# Designing an antibody Fv against RNA polymerase subunit omega

The target was DNA-directed RNA polymerase subunit omega from Campylobacter lari: MRVEQIAAKALKKLKDDRYKLALVVAKRAEELANGAEPLVNLDKNKYKYTDIALHEIAEDKIVLEGFVETSK

The starting Fv, with heavy (HC) and light (LC) chains each numbered sequentially: VH: EVQLLESGGGLVQPGGSLRLTCATSGFTFSDYAMSWVRQAPGKGLEWVSSYGTDDDDTYYADSVKGRFTISRDNSKSTLSLHMNSLRAEDSALYFCAKDGYDIETWKSSVSWGQGTLVTVSS VL: DIQMTQSPSTLSASVGDRVTITCRASQSVIRVLAWYQQKPGKAPKLLIYTASNLQSGVPSRFSGSGSGTEFTLTISSLQPDDFATYYCQHGDGRLWTFGQGTKVEIK

Folding the sequences together gives this model.
């Protein structure tokens, strides 16, 4: 599946909230850069961390139940 | 507290039908992929079906494809498995499970019900 | 589909023993592999996810290792509560596969 199709599926999983998608992807990519293991069959040496995060969201591996913005 | 409670199991003849239901509470049901896993007496775990968080996001094991239909009702926080054309090899304890990784707590959030027994026998 | 094969099928051990269970995948699963514990009449309990990450609330005597096609669950000092059946599991986002199970029995 091409990256554009995965991103569209991930966005749909987040009810088309583009801002939330960007935050979740950024947070997860940082975790991957800090040593976290992918939840999907994508090698960290072959795929961008942001692409791995998009797949994780699209495959329902990431749950946002406790996710809140830390503003103010 | 997270709870998953399966129901709808029972004794049925080959070729018959059953509907299993998993009632859930203690979590935001619509946020989780949900799965059915079965275990025949004295045997190992066998995945049956999953429903993702999006409409029509359904997956089936080859052994049940075309005979079983998974559904979810987010307004009632329930997962269902409609089983048709039942066979003796479908006899098992059927578990409902939720699975996901919580990005805020960095924890896997996995819970299983205690199962409902399906017996397919003449 | 990916097939998961566990060894041994049954293991007899005493309290305090170091126990090692192996899981082999028919194709590389990278590190997307989980370990479950199940006691008779109970639902499975997640122990390890992504090959080596300990689930919250699981004792530190449990550990996992491996990547690609070969994975190991280790119990460093077996306790009475650990006599159970253990399953490895792979899920590629939509499809799950379980190993056939390893029963750990009291010697």
């Amino acid at each position: 599946m091409r990256v554009e199709q995965i991103a569209a599926k991930a966005l749909k999983k987040l009810k088309d909230d583009r801002y939330k998608l960007a935050l979740v992807v950024a947070k997860r990519a940082e975790e991957l850069a800090n040593g976290a293991e992918p939840l999907v069959n994508l090698d960290k040496n072959k795929y961008k961390y942001t692409d791995i995060a998009l797949h994780e969201i699209a495959e329902d591996k990431i749950v946002l139940e406790g996710f809140v913005e830390t503003s103010k | 507290e997270v709870q998953l409670l399966e129901s709808g199991g029972g004794l049925v003849q080959p070729g018959g039908s059953l509907r299993l239901t998993c009632a859930t509470s203690g979590f935001t049901f619509s946020d989780y992929a949900m799965s059915w896993v079965r275990q025949a007496p004295g045997k190992g775990l066998e995945w049956v079906s999953s429903y993702g968080t999006d409409d029509d996001d359904t997956y089936y094991a080859d052994s049940v494809k075309g005979r079983f239909t998974i559904s979810r009702d987010n307004s009632k926080s329930t997962l269902s498995l409609h089983m048709n054309s039942l066979r003796a090899e479908d006899s098992a304890l059927y578990f409902c499970a939720k699975d996901g990784y919580d990005i805020e707590t960095w924890k896997s959030s996995v819970s299983w019900g205690q199962g409902t027994l399906v017996t397919v026998s003449s | 589909d990916i097939q998961m094969t566990q060894s041994p099928s049954t293991l007899s051990a005493s309290v305090g023993d170091r126990v090692t269970i192996t899981c082999r995948a028919s194709q590389s699963v990278i590190r997307v592999l989980a370990w479950y514990q199940q006691k008779p009449g109970k639902a499975p309990k997640l122990l390890i996810y992504t090959a080596s990450n300990l689930q919250s609330g699981v004792p530190s005597r449990f550990s996992g290792s491996g990547s690609g096609t070969e994975f190991t669950l280790t119990i460093s000092s077996l306790q009475p509560d650990d006599f159970a059946t253990y399953y490895c599991q792979h899920g590629d986002g939509r499809l799950w596969t379980f190993g056939q199970g390893t029963k750990v029995e009291i010697k």

All structures and binding outcomes here were computed, not measured.

## The light-chain loops

The first candidate, LC G91S, G93F and R94N, was predicted to bind about as well as the start. LC Ser91 added a hydrogen bond to target Lys61, and LC Phe93 lay against target Lys9 and Glu59. LC Asn94 traded a like-charge approach to Lys9 for a hydrogen bond to target Asp60. These gains brought no net benefit, and the swaps were dropped.

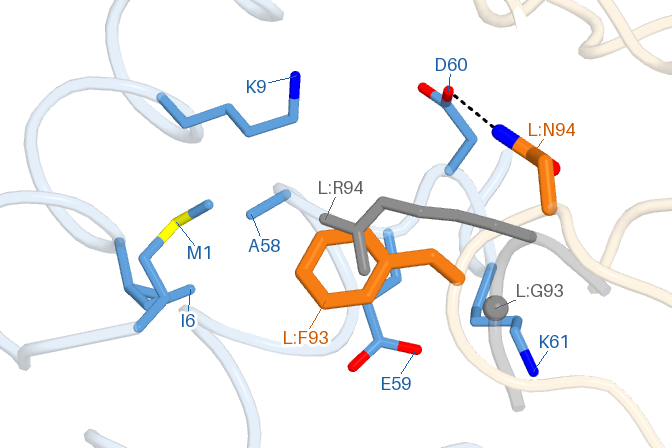
LC G93F and R94N near target Lys9, Glu59 and Asp60, with old side chains gray, new ones orange and target residues blue. Each close-up shows one of several predicted models, with close polar atoms joined by dashes; a bond that most other predictions lack is treated as absent in the text.

For LC I30N with R31K, predicted affinity was higher. LC Ile30 had rested against target Asn41, Leu42 and Asp43, whereas asparagine hydrogen-bonded to Asn41, probably a better match for this largely polar loop. LC Lys31 preserved the salt bridge to target Glu37. The pair became the best design so far.

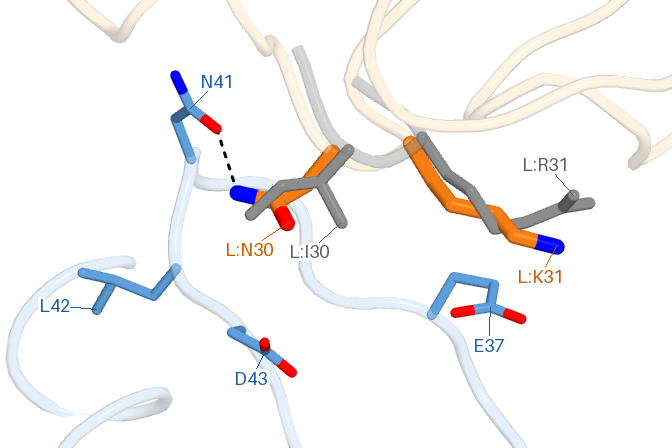
LC I30N and R31K beside target Glu37 and Asn41.

## HC CDR3 and the surrounding loops

With HC I103A and LC G91H in place, modelled binding was about the same as for the best design so far. HC Ala103 kept the backbone bond to target Val63 but exchanged contacts with target Lys27, Arg28 and Ile62 for Leu64. HC Trp106 picked up Lys27 and Arg28, perhaps compensating, while LC His91 leaned on target Lys61. Neither swap was kept.

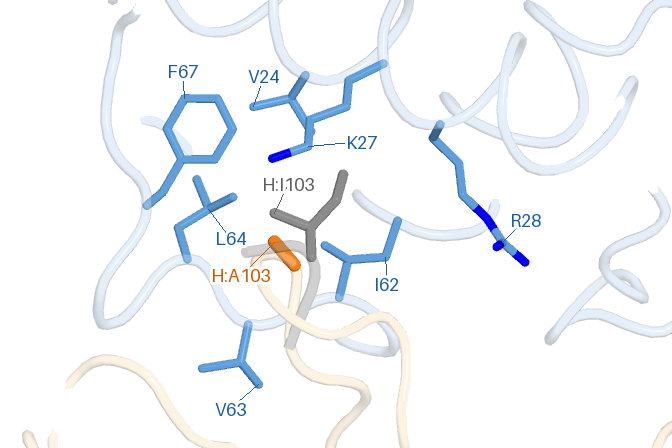
HC I103A among target Lys27, Arg28, Ile62 and Leu64.

Combining HC D31S with LC N30V and V32I gave a far weaker predicted binder. LC Val30 could not make asparagine's side-chain bond to target Asn41, and elsewhere HC Asp54 lost its salt bridge to target Lys13. LC Ile32 still touched target Leu39 and Val40, and HC position 31 remained peripheral. The lost polar contacts may have contributed.

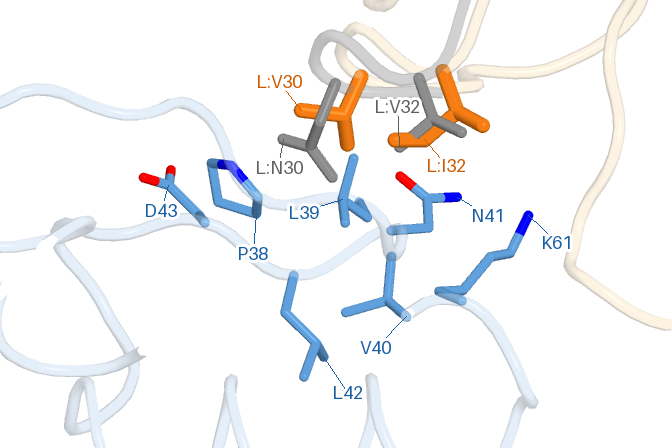
LC V32I and N30V along target Leu39, Val40 and Asn41.

For HC D54E with LC N30D, expected affinity was much lower. HC Asp54 had paired with target Lys13, and LC Asn30 with target Asn41. Both swaps looked modest, but no reliable complex emerged, so contacts could not explain the drop.

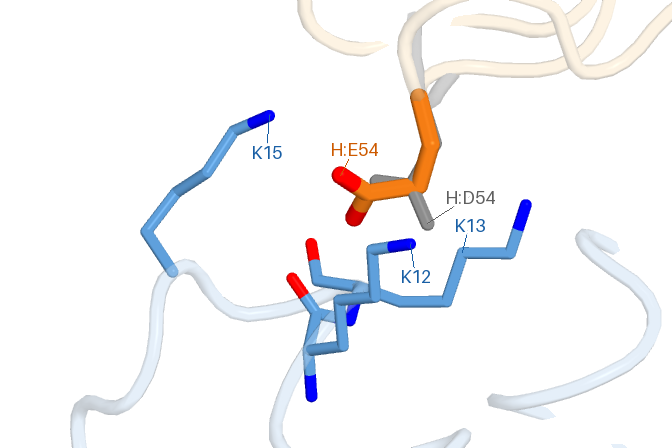
HC D54E near target Lys12 and Lys13, laid onto the earlier design's pose.

With HC D99H, HC G100L and LC K31R, predicted binding was much weaker. HC His99 found no stable partner, and LC Arg31 kept the bridge to target Glu37. HC Leu100 pressed against target Val63, while HC Ile103 lost its backbone bond to that residue. Bulk in place of glycine may have distorted the loop.

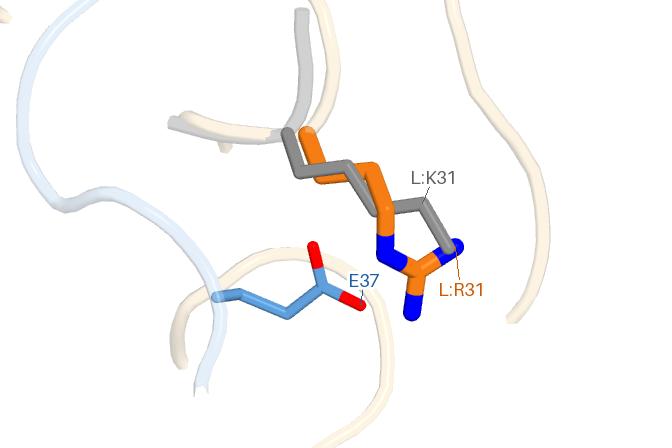
LC K31R opposite target Glu37.

The candidate carrying HC D54S, D102S and I103A was a stronger predicted binder and became the best design so far. HC Ser54 replaced the salt bridge to target Lys13 with a hydrogen bond, and HC Ser102 only grazed target Val63. HC Ala103 kept its backbone bond and met target Leu64 and Phe67, while HC Trp106 again reached target Lys27 and Arg28. Removing acidic side chains near target Asp60 and Glu65 may have helped, though no swap was isolated.

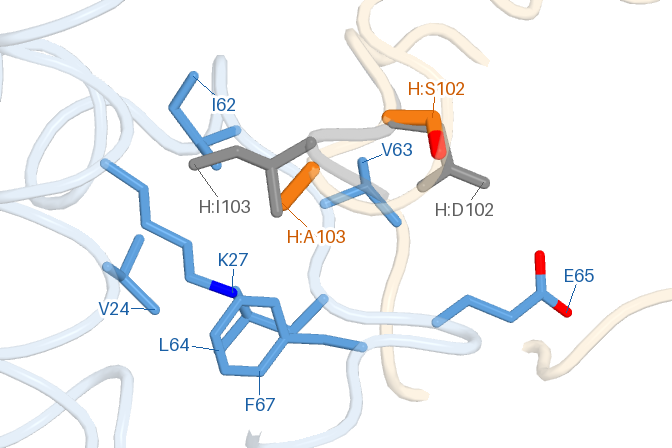
HC I103A and D102S near target Val63, Leu64 and Phe67.

## Around target Asp60, Glu31 and Leu39

For HC T53V with D99E, computed affinity was similar to that of the best design so far, which stayed unchanged. HC Val53 lost threonine's side-chain bond to target Asp60 but retained the backbone bond and packing, suggesting the hydroxyl was dispensable. HC Glu99 had no consistent target contact.

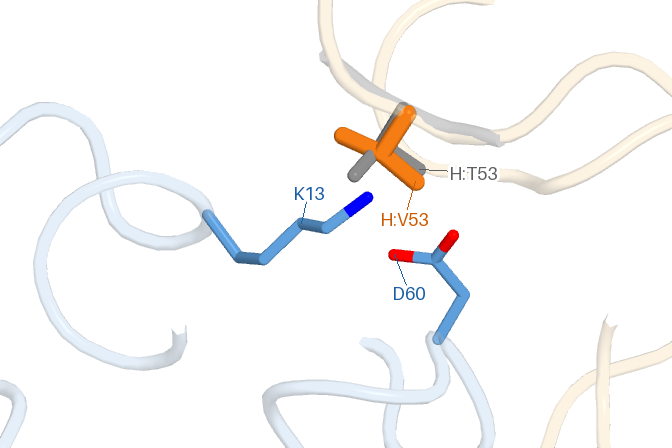
HC T53V beside target Asp60 and Lys13.

With HC G52M, HC Y101F and LC T50A, modelled binding was weaker. HC Phe101 kept its backbone bonds to target Lys61 and Val63 but lacked the hydroxyl to bond with target Glu31. LC Ala50 largely lost touch with target Glu37. New packing between HC Met52 and target Asp60 apparently did not make up for this.

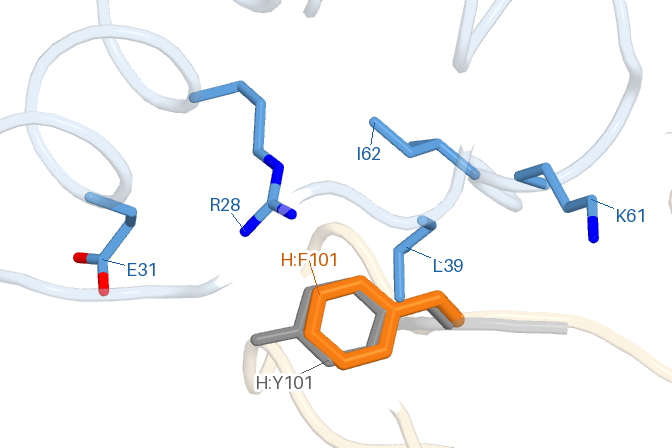
HC Y101F among target Glu31, Leu39 and Ile62.

Pairing LC V32M with G93Q made a weaker predicted binder. LC Met32 extended beyond target Leu39 and Val40 to Asn41. LC Gln93, replacing a marginal glycine, hydrogen-bonded to target Lys9 and the Ala58 backbone. Contacts grew, so they did not explain the decline.

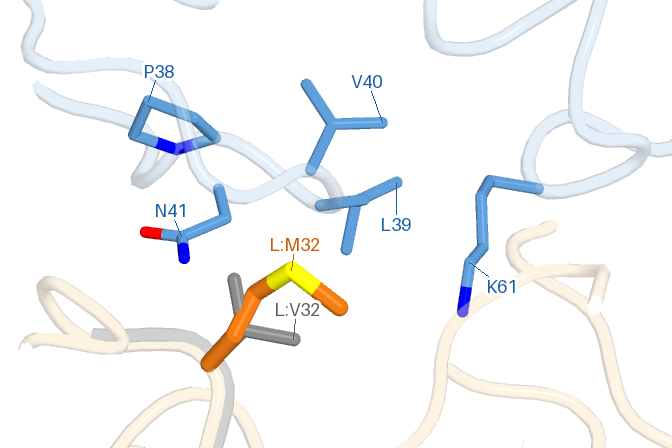
LC V32M against target Leu39, Val40 and Asn41.

For HC G100Q with W106Q, predicted affinity was far lower. HC Trp106 had covered target Lys27, Arg28 and Glu31, whereas glutamine reached only Glu31. A broad ring probably suited the long aliphatic stems of these helix residues. HC Gln100 gained a bond to the target Asp60 backbone, but may have crowded its own loop.

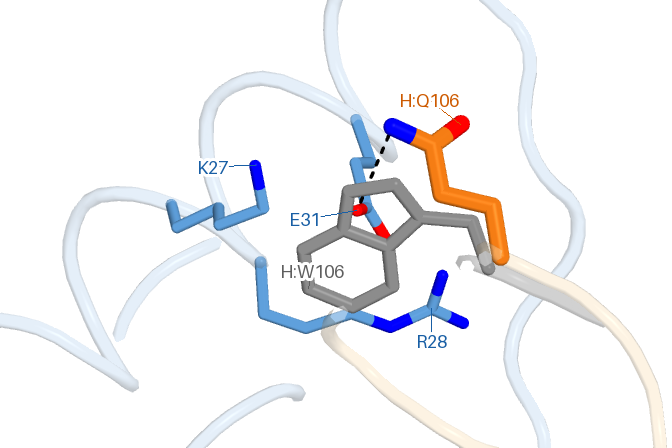
HC W106Q facing target Lys27, Arg28 and Glu31.

## The edges at target Glu65 and Asn41

With HC F27G, HC Y32F and LC V32Q, expected binding was much weaker. HC Phe32 lacked tyrosine's hydrogen bond to target Glu65, and HC Thr28 lost its bonds there too. HC Gly27 may have loosened that loop. LC Gln32 bonded to the backbone of target Pro38 and Leu39, but put a polar group against a hydrophobic patch.

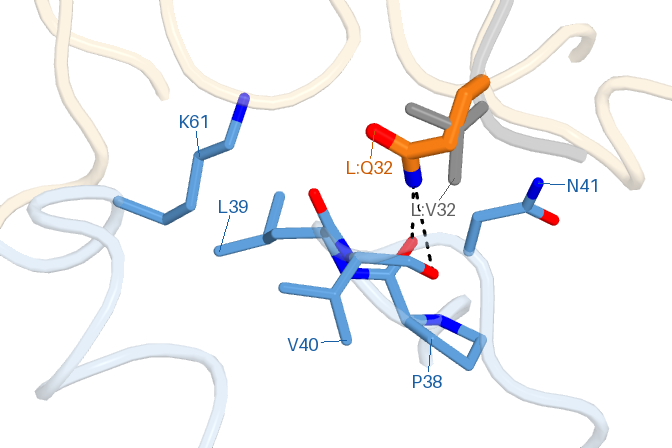
LC V32Q beside target Pro38, Leu39 and Val40.

The HC F27L and D99P candidate was predicted to be as effective as the best design so far, and was not retained. Before and after, HC position 27 only brushed target Glu65 and HC position 99 only brushed target Val63, which may explain the tolerance.

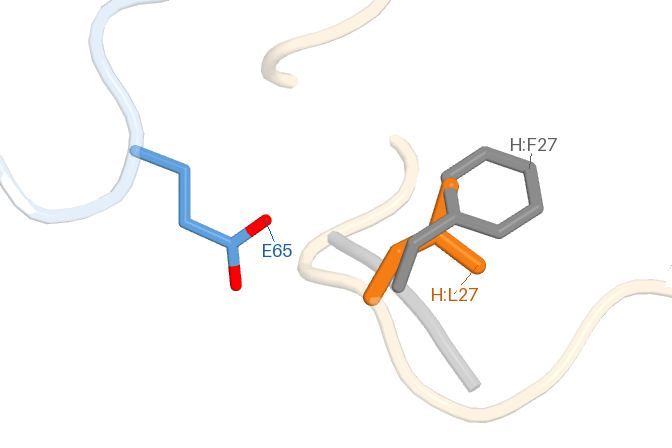
HC F27L near target Glu65.

For HC Y32L with LC T50G, modelled affinity was much lower. HC Leu32 still touched target Val63 and Glu65 but could not hydrogen-bond to the carboxylate. HC Thr28 again let go of Glu65, shifting to target Gly66, and LC Gly50 gave up most contact with target Glu37.

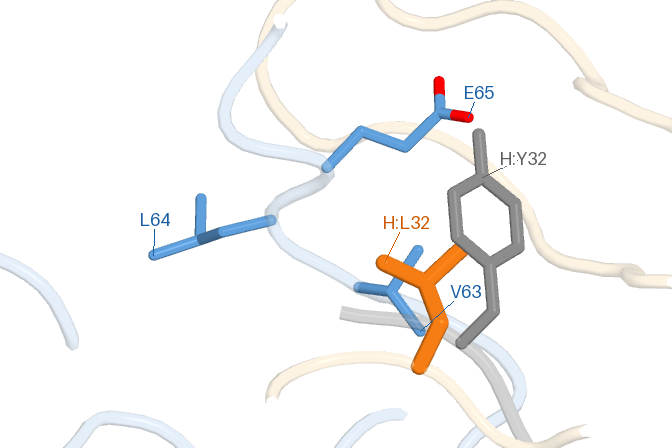
HC Y32L beside target Val63 and Glu65.

With HC T53H, HC S102Y and LC N30W, predicted binding was weaker. HC His53 preserved the bonds to target Asp60, and HC Tyr102 settled against target Val63. LC Trp30 spread over target Pro38 and Asn41 through Asp43, but lost the side-chain bond to Asn41. HC Trp106 also left target Lys27, so the added bulk may have shifted the fit.

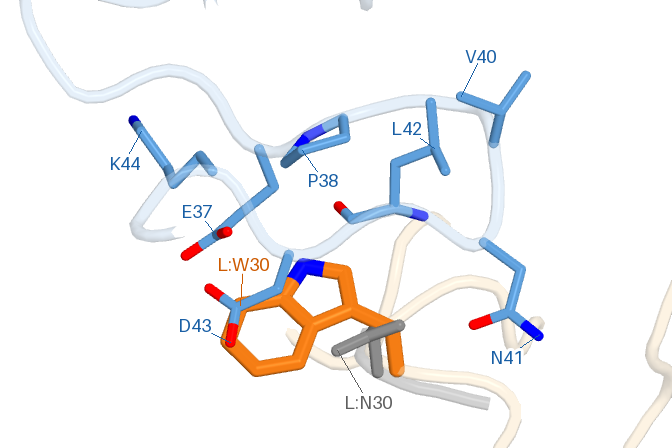
LC N30W over target Pro38, Asn41, Leu42 and Asp43.

Combining HC Y32F, HC W106E and LC K31F gave a far weaker predicted binder. No dependable pose was found, so explanations were tentative. The swaps removed the hydroxyl that had bonded to target Glu65 and the charge paired with target Glu37, and put an acid where tryptophan had faced target Glu31.

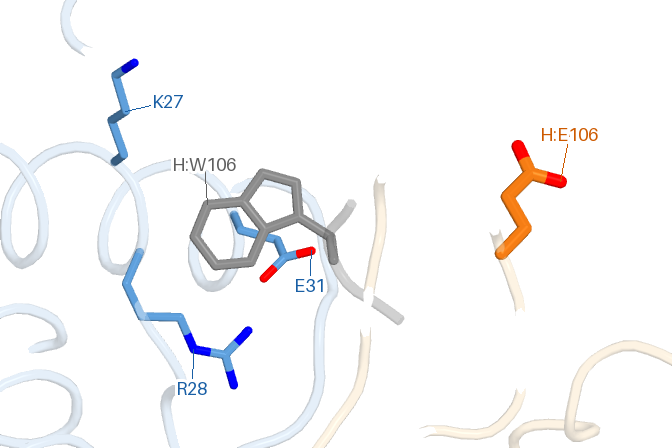
HC W106E near target Lys27, Arg28 and Glu31, laid onto the earlier design's pose.

## What the target wants

The best design overall carried LC I30N and R31K plus HC D54S, D102S and I103A, and was predicted to bind far better than the start.

Its sequence: VH: EVQLLESGGGLVQPGGSLRLTCATSGFTFSDYAMSWVRQAPGKGLEWVSSYGTSDDDTYYADSVKGRFTISRDNSKSTLSLHMNSLRAEDSALYFCAKDGYSAETWKSSVSWGQGTLVTVSS VL: DIQMTQSPSTLSASVGDRVTITCRASQSVNKVLAWYQQKPGKAPKLLIYTASNLQSGVPSRFSGSGSGTEFTLTISSLQPDDFATYYCQHGDGRLWTFGQGTKVEIK

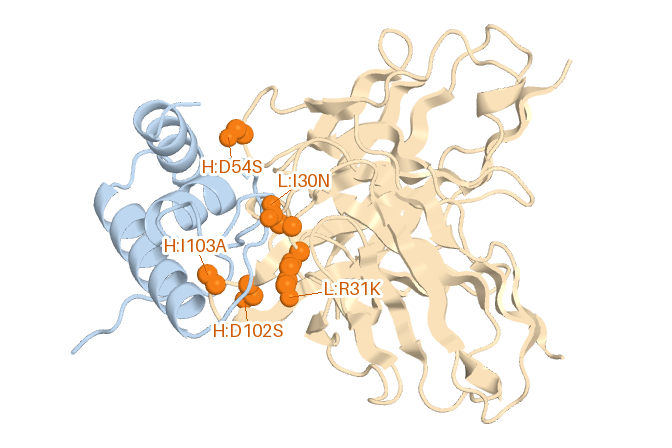
The final complex, with the target pale blue, the binder pale orange and side chains that differ from the start as orange spheres.

Because swaps always came in groups, preferences at single positions remained inferences. At the core, the predictions favored HC Tyr101 and Ala103 pairing backbone to backbone with target Lys61 and Val63, glycine at HC 100, and the broad ring of HC Trp106 across the target's Lys27 to Glu31 helix.

Around that core, they favored hydroxyls on HC Thr28 and Tyr32 for target Glu65, and small, neutral serines at HC 54 and 102. On the light chain, they favored LC Asn30 for target Asn41, a positive LC 31 and LC Thr50 for target Glu37, and compact LC Val32 against target Leu39 and Val40.

The predictions argued against enlarging HC Gly100 or LC Val32, replacing HC Tyr32 or Trp106, trimming LC Thr50, and adding bulk merely to make more contacts.